Side-chain preferences of a nanobody designed against a prefoldin subunit

The surface covered by the binder combines helix and strand. It belongs to a prefoldin subunit from Saccharomycetales, and it presents hydrophobic side chains interspersed with charged ones. The binder is a nanobody (VHH), with three loops, CDR1 to CDR3, carried on a framework.

The target sequence is: MSEAEKQQAQEQKAQQLQAQYNNYQEALTELQSQLSTITSQVSEHNIVDKTLAEIPPEKRNGRKCFKMIGGVLVEKTVDEVIKILDEEKKQLLQTREEVEKSFVSTKKEMEQWMTKNKVKIMRQ

The starting design is: ELQLVESGGGLVQAGGSLTVSCAASGRPISTYIMAWSRQAPGKERELVAGINQRGGTGFADTVKGRFTISRDNAKNTLYLQMNSLKPEDTAMYYCAARRFLLIVSVDLLAYWGQGTQVTVSG

Predicted starting complex, target first:
Amino acid sequence: MSEAEKQQAQEQKAQQLQAQYNNYQEALTELQSQLSTITSQVSEHNIVDKTLAEIPPEKRNGRKCFKMIGGVLVEKTVDEVIKILDEEKKQLLQTREEVEKSFVSTKKEMEQWMTKNKVKIMRQ
Amino acid sequence: ELQLVESGGGLVQAGGSLTVSCAASGRPISTYIMAWSRQAPGKERELVAGINQRGGTGFADTVKGRFTISRDNAKNTLYLQMNSLKPEDTAMYYCAARRFLLIVSVDLLAYWGQGTQVTVSG
Repeated sequence: MSEAEKQQAQEQKAQQLQAQYNNYQEALTELQSQLSTITSQVSEHNIVDKTLAEIPPEKRNGRKCFKMIGGVLVEKTVDEVIKILDEEKKQLLQTREEVEKSFVSTKKEMEQWMTKNKVKIMRQ
Repeated sequence: ELQLVESGGGLVQAGGSLTVSCAASGRPISTYIMAWSRQAPGKERELVAGINQRGGTGFADTVKGRFTISRDNAKNTLYLQMNSLKPEDTAMYYCAARRFLLIVSVDLLAYWGQGTQVTVSG
């Protein structure tokens, strides 16, 4: 194997390792972005839960809430909306847990790949 | 912060048409449910139309079939096209928004514009 062929093979390997590292980093960044969005959604639901809970029970019949279904505003009671929003928040929390598990799993996979291929973390 | 500014109100004859617009600034509207509400003199503010983050729409029975709502996320703008206007449609029209939710009510909308007056004569 000539010196030029040996150097070309080393450069190809380095490019492949860099590309795979970038793929891991992009995946982790996307998962972190998803976690940030879901956390904000849960926070908004908590604020709304408080707003609805502060409506006195005797005044709830006069409070009109609507859900958009197709081209229609469908009236819902405050109690119905509380149930709908609680279920939506439950789904958000479940999704967040799944994304958190994916983040941990992907990070572990990346660290194992780095150890196997002798890749060092470039800090700062 | 999200800021909302309505425009396009005015005087129009019964049976006429008018489009009102809501320019948003400070944040993109893409994650916001958006709505138009109106308040006639001596009456409580009422929801007229809403549009969710996926483009799904809904209308109050009093305007259904006569009004349409649309959003242009690239221009950060909400529109209300009002056709077959009646004197009963006379009101101050307000643009409003809340982030992330698919439920609308006057009590749950968080950001409000200052309003644009629509007056239907005849």

Residues are numbered sequentially along each chain, without an antibody numbering scheme. Every structure and every judgment of binding here comes from computation, and none from experiment. Each candidate is built on, and compared with, the best design so far, called the working design.

At the start, most contacts come from the binder's CDR3. Its Arg98 and Asp107 form salt bridges with target Glu44 and Arg63, respectively, while a largely hydrophobic stretch from Phe100 to Leu108 lies against the target's helices and strands.

The first candidate, Gly50 to Met, is classed as sharply lowering predicted affinity. Binder Gly50, in CDR2, only grazes target Met68, and with methionine the nanobody cannot be placed reliably on the target. There may be little room for a side chain here.

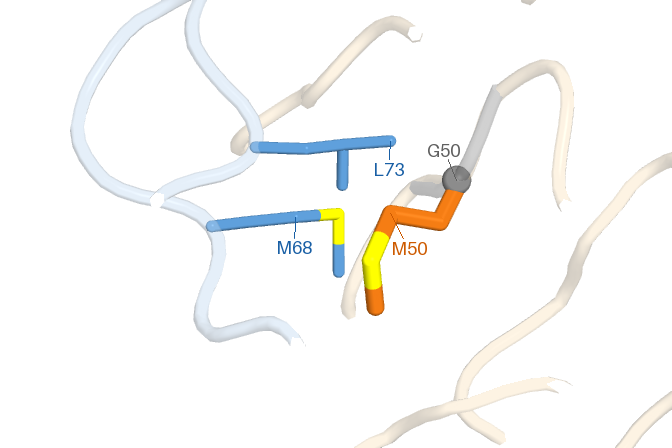
Gly50 to Met, laid onto the earlier pose, with the old residue in gray, the new side chain in orange, and target Met68 and Leu73 in blue. Each close-up shows one of several predicted models, with close polar atoms joined by dashes; the text goes by what most predictions agree on, which may be fewer bonds.

Computationally, the binder carrying Ile103 to Glu binds far less favorably than the working design. The isoleucine rests against target Lys67 and Val81, whereas the variant has no dependable pose. The cost of burying a carboxylate in largely nonpolar surroundings probably outweighs any attraction to the lysine.

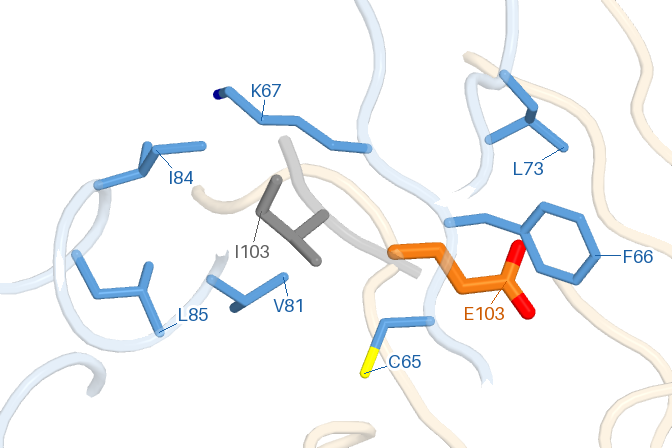
Ile103 to Glu, among target residues including Lys67, Val81 and Leu85.

Under Gly50 to Asn, predicted affinity falls steeply. The glycine's light contact with target Met68 again gives way to an uncertain complex. Since a polar side chain fares as poorly as a nonpolar one, the likely constraint is space or backbone geometry.

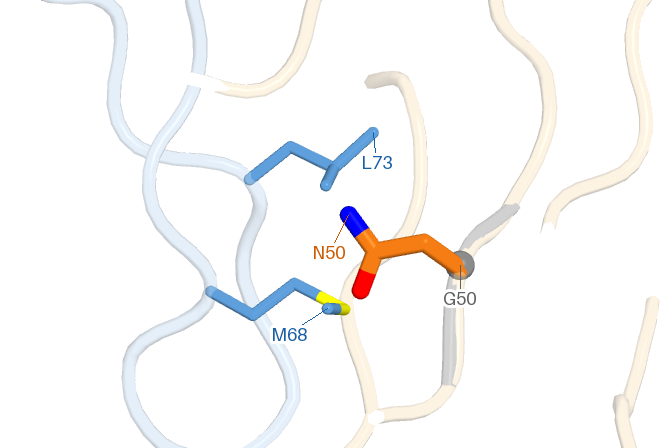
Gly50 to Asn, laid onto the earlier pose beside target Met68 and Leu73.

Once Ser105 to Gln is introduced, binding is expected to decrease. The small serine sits against target Cys65, and the longer glutamine may crowd that close approach, although the variant's pose is too uncertain to confirm this.

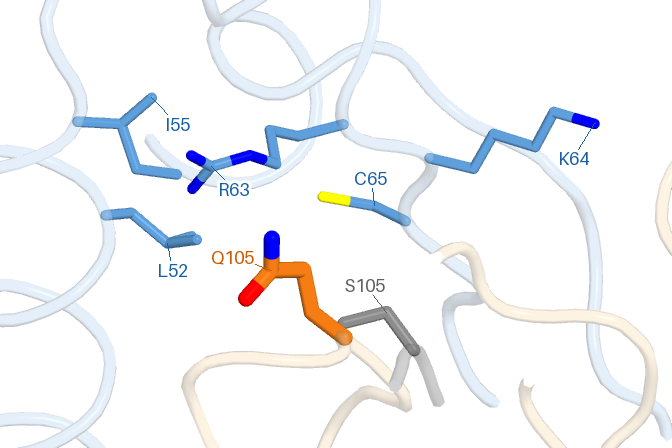
Ser105 to Gln, with target Leu52, Ile55 and Arg63 through Cys65.

For Leu108 to Tyr, the computed verdict is detrimental. The leucine fits against Val48 and Leu52 on a target helix, and no reliable arrangement emerges with tyrosine. This aliphatic patch may be poorly shaped for a larger, rigid ring with a polar tip.

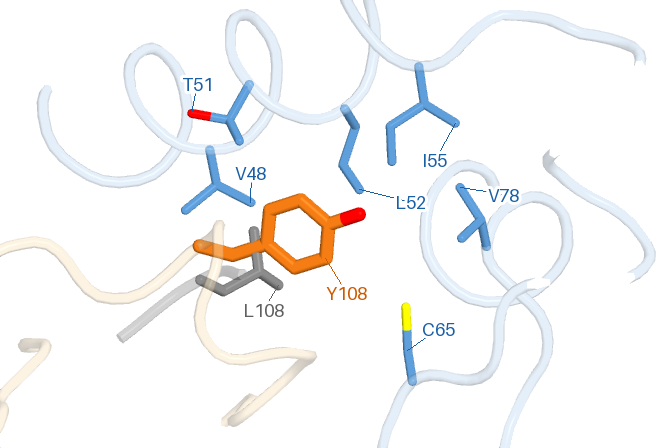
Leu108 to Tyr, near target Val48, Thr51, Leu52 and Ile55.

The binder bearing Phe59 to Tyr is predicted to perform like the working design. In CDR2, the phenylalanine brushes target Gly71, Val72 and Leu73, while the tyrosine keeps no consistent contact. Binder Arg98 and Leu108 gain contacts with target Val48 and Thr51, respectively, without net benefit, and the edit is not kept.

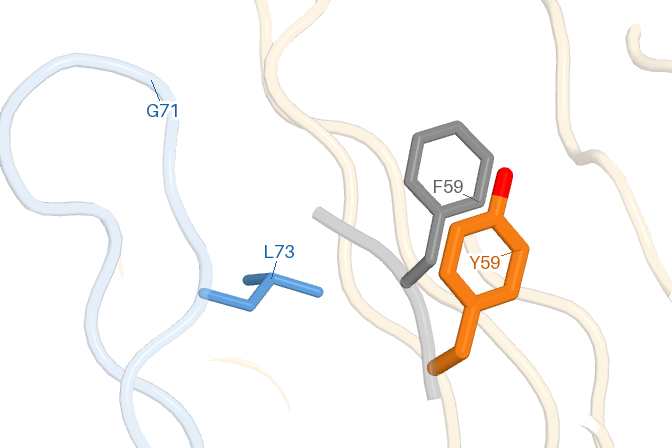
Phe59 to Tyr, with target Gly71 and Leu73.

The candidate combining Leu102 to Met with Ser105 to Gln is classed as strongly reducing predicted affinity. Binder Leu102 lightly touches target Lys67 and Met68, and binder Ser105 meets target Cys65, but the double variant cannot be positioned with confidence. The glutamine is unfavorable alone; the methionine may add to the penalty, though it is not examined separately.

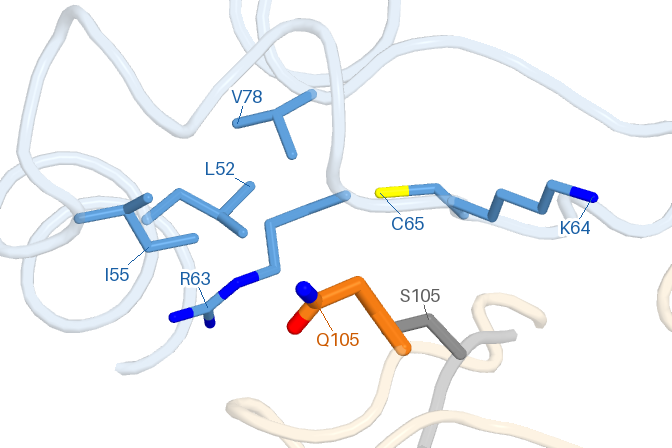
Ser105 to Gln in the paired candidate, near target Leu52, Ile55, Arg63 and Cys65.

In the computation, the binder carrying Asp107 to Gln compares unfavorably with the working design. The aspartate forms a salt bridge with target Arg63, which a neutral amide cannot reproduce. Losing it without compensation is a plausible cause, but the variant yields no trustworthy pose.

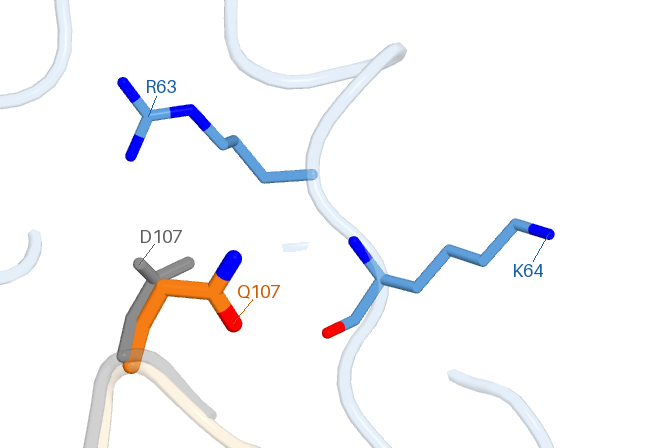
Asp107 to Gln, with target Arg63 and Lys64.

With Ile103 to Tyr, modelled affinity goes down. The isoleucine's packing against target Lys67 and Val81 is replaced by no well-defined arrangement. Together with the glutamate result, this suggests a site suited to a compact, nonpolar side chain.

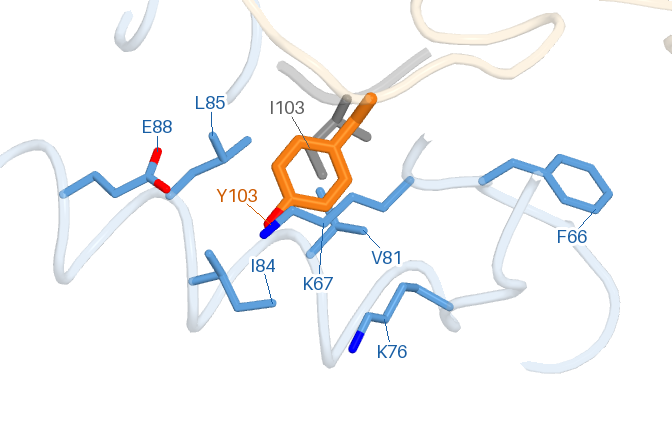
Ile103 to Tyr, among target residues including Lys67, Val81, Ile84 and Leu85.

When Phe59 to Tyr and Val104 to Thr are made together, binding is expected to decrease greatly. Binder Val104 lies against target Phe66 and shares a backbone hydrogen bond with it, while the variant has no convincing pose. Because the tyrosine alone is neutral, suspicion falls on the threonine, which keeps valine's shape but would bring a hydroxyl into a hydrophobic contact.

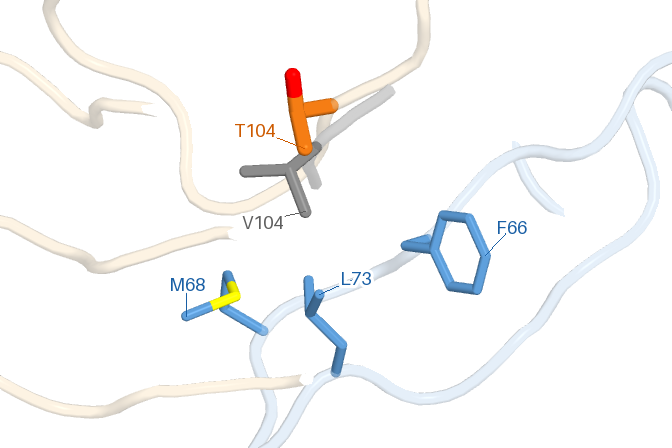
Val104 to Thr, with target Phe66, Met68 and Leu73.

For Arg98 to Asn with Asp107 to Tyr, the computed verdict is inconsequential. Both original salt bridges disappear, and Asn98 finds no lasting partner, but Tyr107 lies against target Ile55 and Arg63 and hydrogen-bonds to the latter. The binder shifts, and its framework Glu44 now pairs with target Arg63. Binder Leu47 and Asn52 also gain contacts, while Ile33 and Phe100 lose some. Gains and losses appear to cancel, and the starting sequence remains the working design.

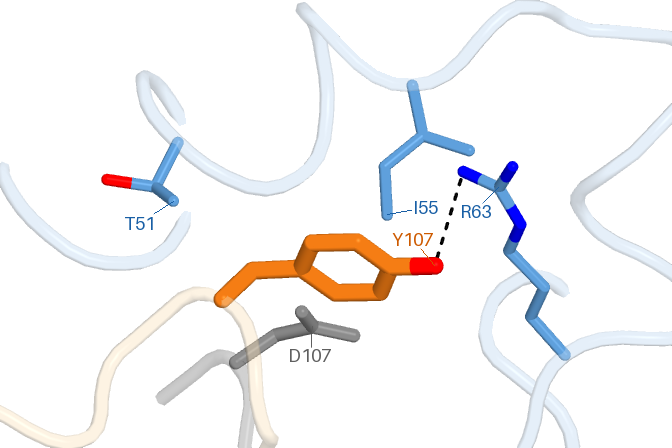
Asp107 to Tyr, with target Thr51, Ile55 and Arg63.

The binder bearing Phe100 to Arg is predicted to outperform the working design. The phenylalanine lies on a polar stretch of the target, Thr37, Ser40 and Gln41, whereas the arginine forms a salt bridge with target Glu44. The pose shifts, and the binder's own Glu44 gains salt bridges with target Lys59 and Arg63. In exchange, binder Ile33 leaves target Met68, and binder Leu101 leaves target His45 and Val48. Better charge pairing seems to outweigh the lost packing, and Arg100 is carried forward.

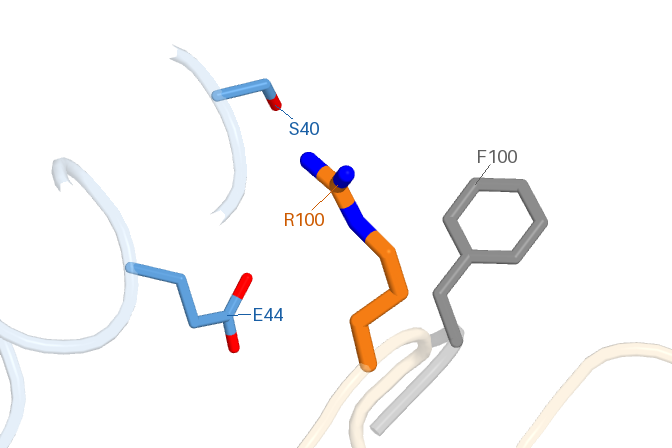
Phe100 to Arg, with the old binder laid onto the new pose beside target Ser40 and Glu44.

The candidate joining Asn52 to Thr with Ile103 to Val is classed as enhancing predicted affinity. In the working design, binder Asn52 touches target Met68 and hydrogen-bonds to the backbone of target Gly71; threonine rests on target Leu73 instead. At binder position 103, valine retains the isoleucine's contacts with target Val48, Cys65 and Val81, gives up Leu52 and Lys67, and adds Leu85. Binder Leu102 gains a backbone hydrogen bond with target Met68, while binder Arg100 and Leu101 settle against target Glu44 and Met68, respectively. The smaller valine may let CDR3 seat more closely, but neither edit is isolated, so the credit cannot be assigned. Both enter the working design.

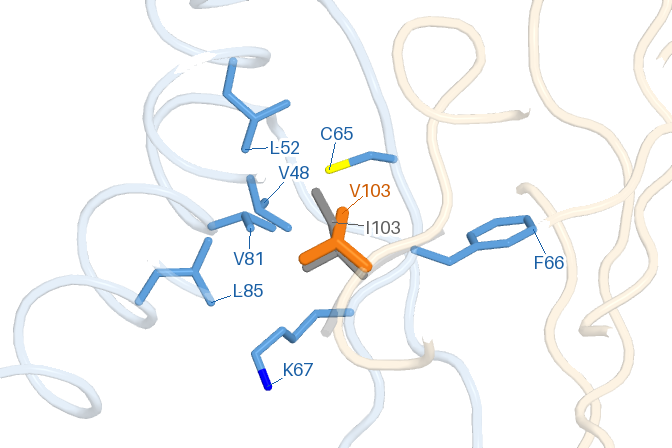
Ile103 to Val, among target residues including Val48, Cys65, Val81 and Leu85.

Computationally, the binder carrying Gly58 to Val binds much less favorably than the working design. This CDR2 glycine skims target Phe66 and Leu73, and the valine variant cannot be placed reliably. A branched side chain may obstruct the approach to the target's strands or strain the binder's backbone.

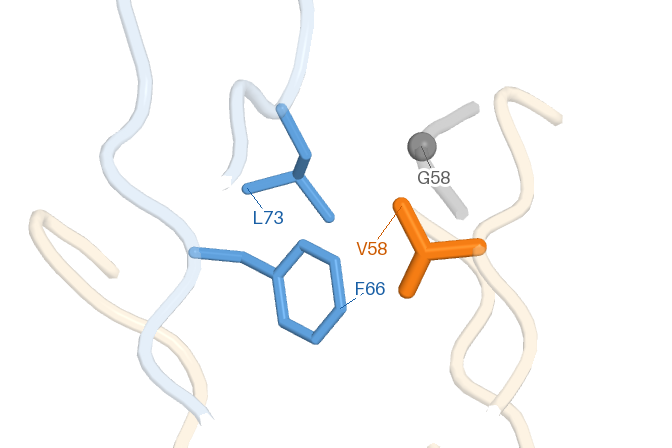
Gly58 to Val, with target Phe66 and Leu73.

Under Leu101 to Asp, predicted affinity goes up. Both the leucine and the aspartate lie against target Met68, so the contacts do not explain the gain. The position appears not to require a hydrophobic side chain, and Asp101 joins the working design.

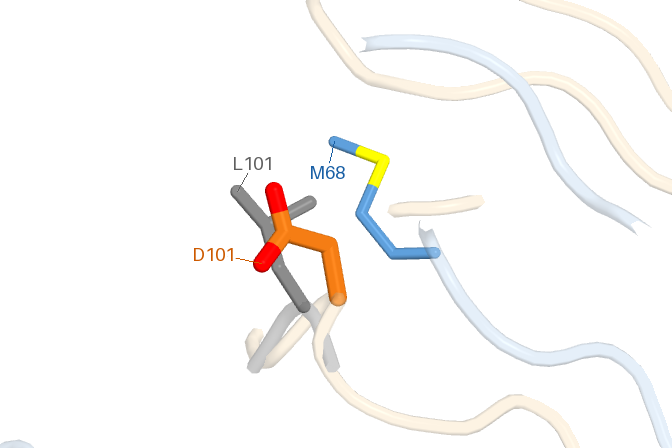
Leu101 to Asp, with target Met68.

Once Gly58 to Asp and Val106 to Trp are introduced, binding is expected to drop sharply. The glycine has only glancing contact with target Phe66 and Leu73, as does the valine with target Arg63, and the variant gives no credible pose. The result fits a need for glycine at binder position 58, although the bulky tryptophan could also be responsible.

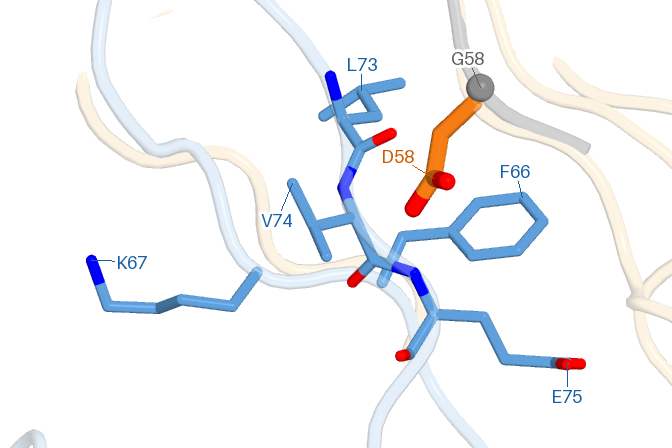
Gly58 to Asp, laid onto the earlier pose near target Phe66, Leu73 and Glu75.

For Thr57 to Phe, the computed verdict is neutral. Either residue makes the same backbone hydrogen bond from CDR2 to target Leu73, which probably explains why the side chain matters little. The working design keeps its threonine.

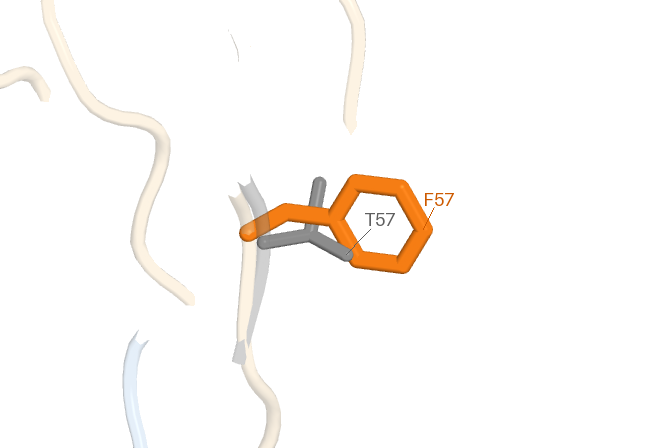
Thr57 to Phe, with no target residue close enough to be drawn.

The best design overall carries Asn52 to Thr, Phe100 to Arg, Leu101 to Asp and Ile103 to Val. It is predicted to bind far better than the start, and its interface is modelled with confidence.

Its sequence is: ELQLVESGGGLVQAGGSLTVSCAASGRPISTYIMAWSRQAPGKERELVAGITQRGGTGFADTVKGRFTISRDNAKNTLYLQMNSLKPEDTAMYYCAARRRDLVVSVDLLAYWGQGTQVTVSG

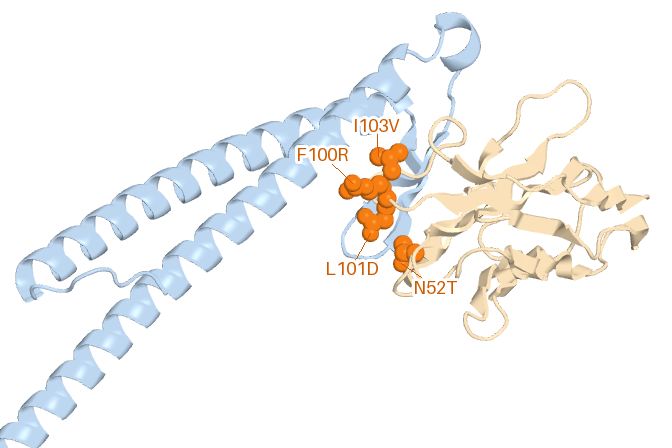
The whole final complex, with the target in pale blue, the binder in pale orange, and the side chains that differ from the start as orange spheres.

Against this target, the predictions favor a CDR3 that pairs with a strand while presenting aliphatic side chains to the neighboring helices. Binder Leu102 and Val104 make backbone hydrogen bonds with target Met68 and Phe66, and binder Leu102, Val103 and Leu108 gather around target Val48, with Val103 also reaching Val81 and Leu85. Binder Leu47, Thr52 and the backbone of Thr57 extend the interface across the strands. Around this core, complementary charge is favored: arginines at binder positions 98 and 100 face target Glu44, and binder Glu44 and Asp107 face target Arg63. Aspartate is preferred to leucine at binder position 101, for reasons that remain unclear.

On the binder, the predictions argue against replacing Gly50 or Gly58, placing an acidic or aromatic residue at 103, lengthening Ser105 to glutamine or enlarging Leu108 to tyrosine, and probably against adding polarity at 104. Removing the charge at 107 appears tolerable only when other contacts with target Arg63 take its place. The favored binder keeps small residues where the chains approach closely, compact hydrophobic ones in the core, and matching charges at the edges.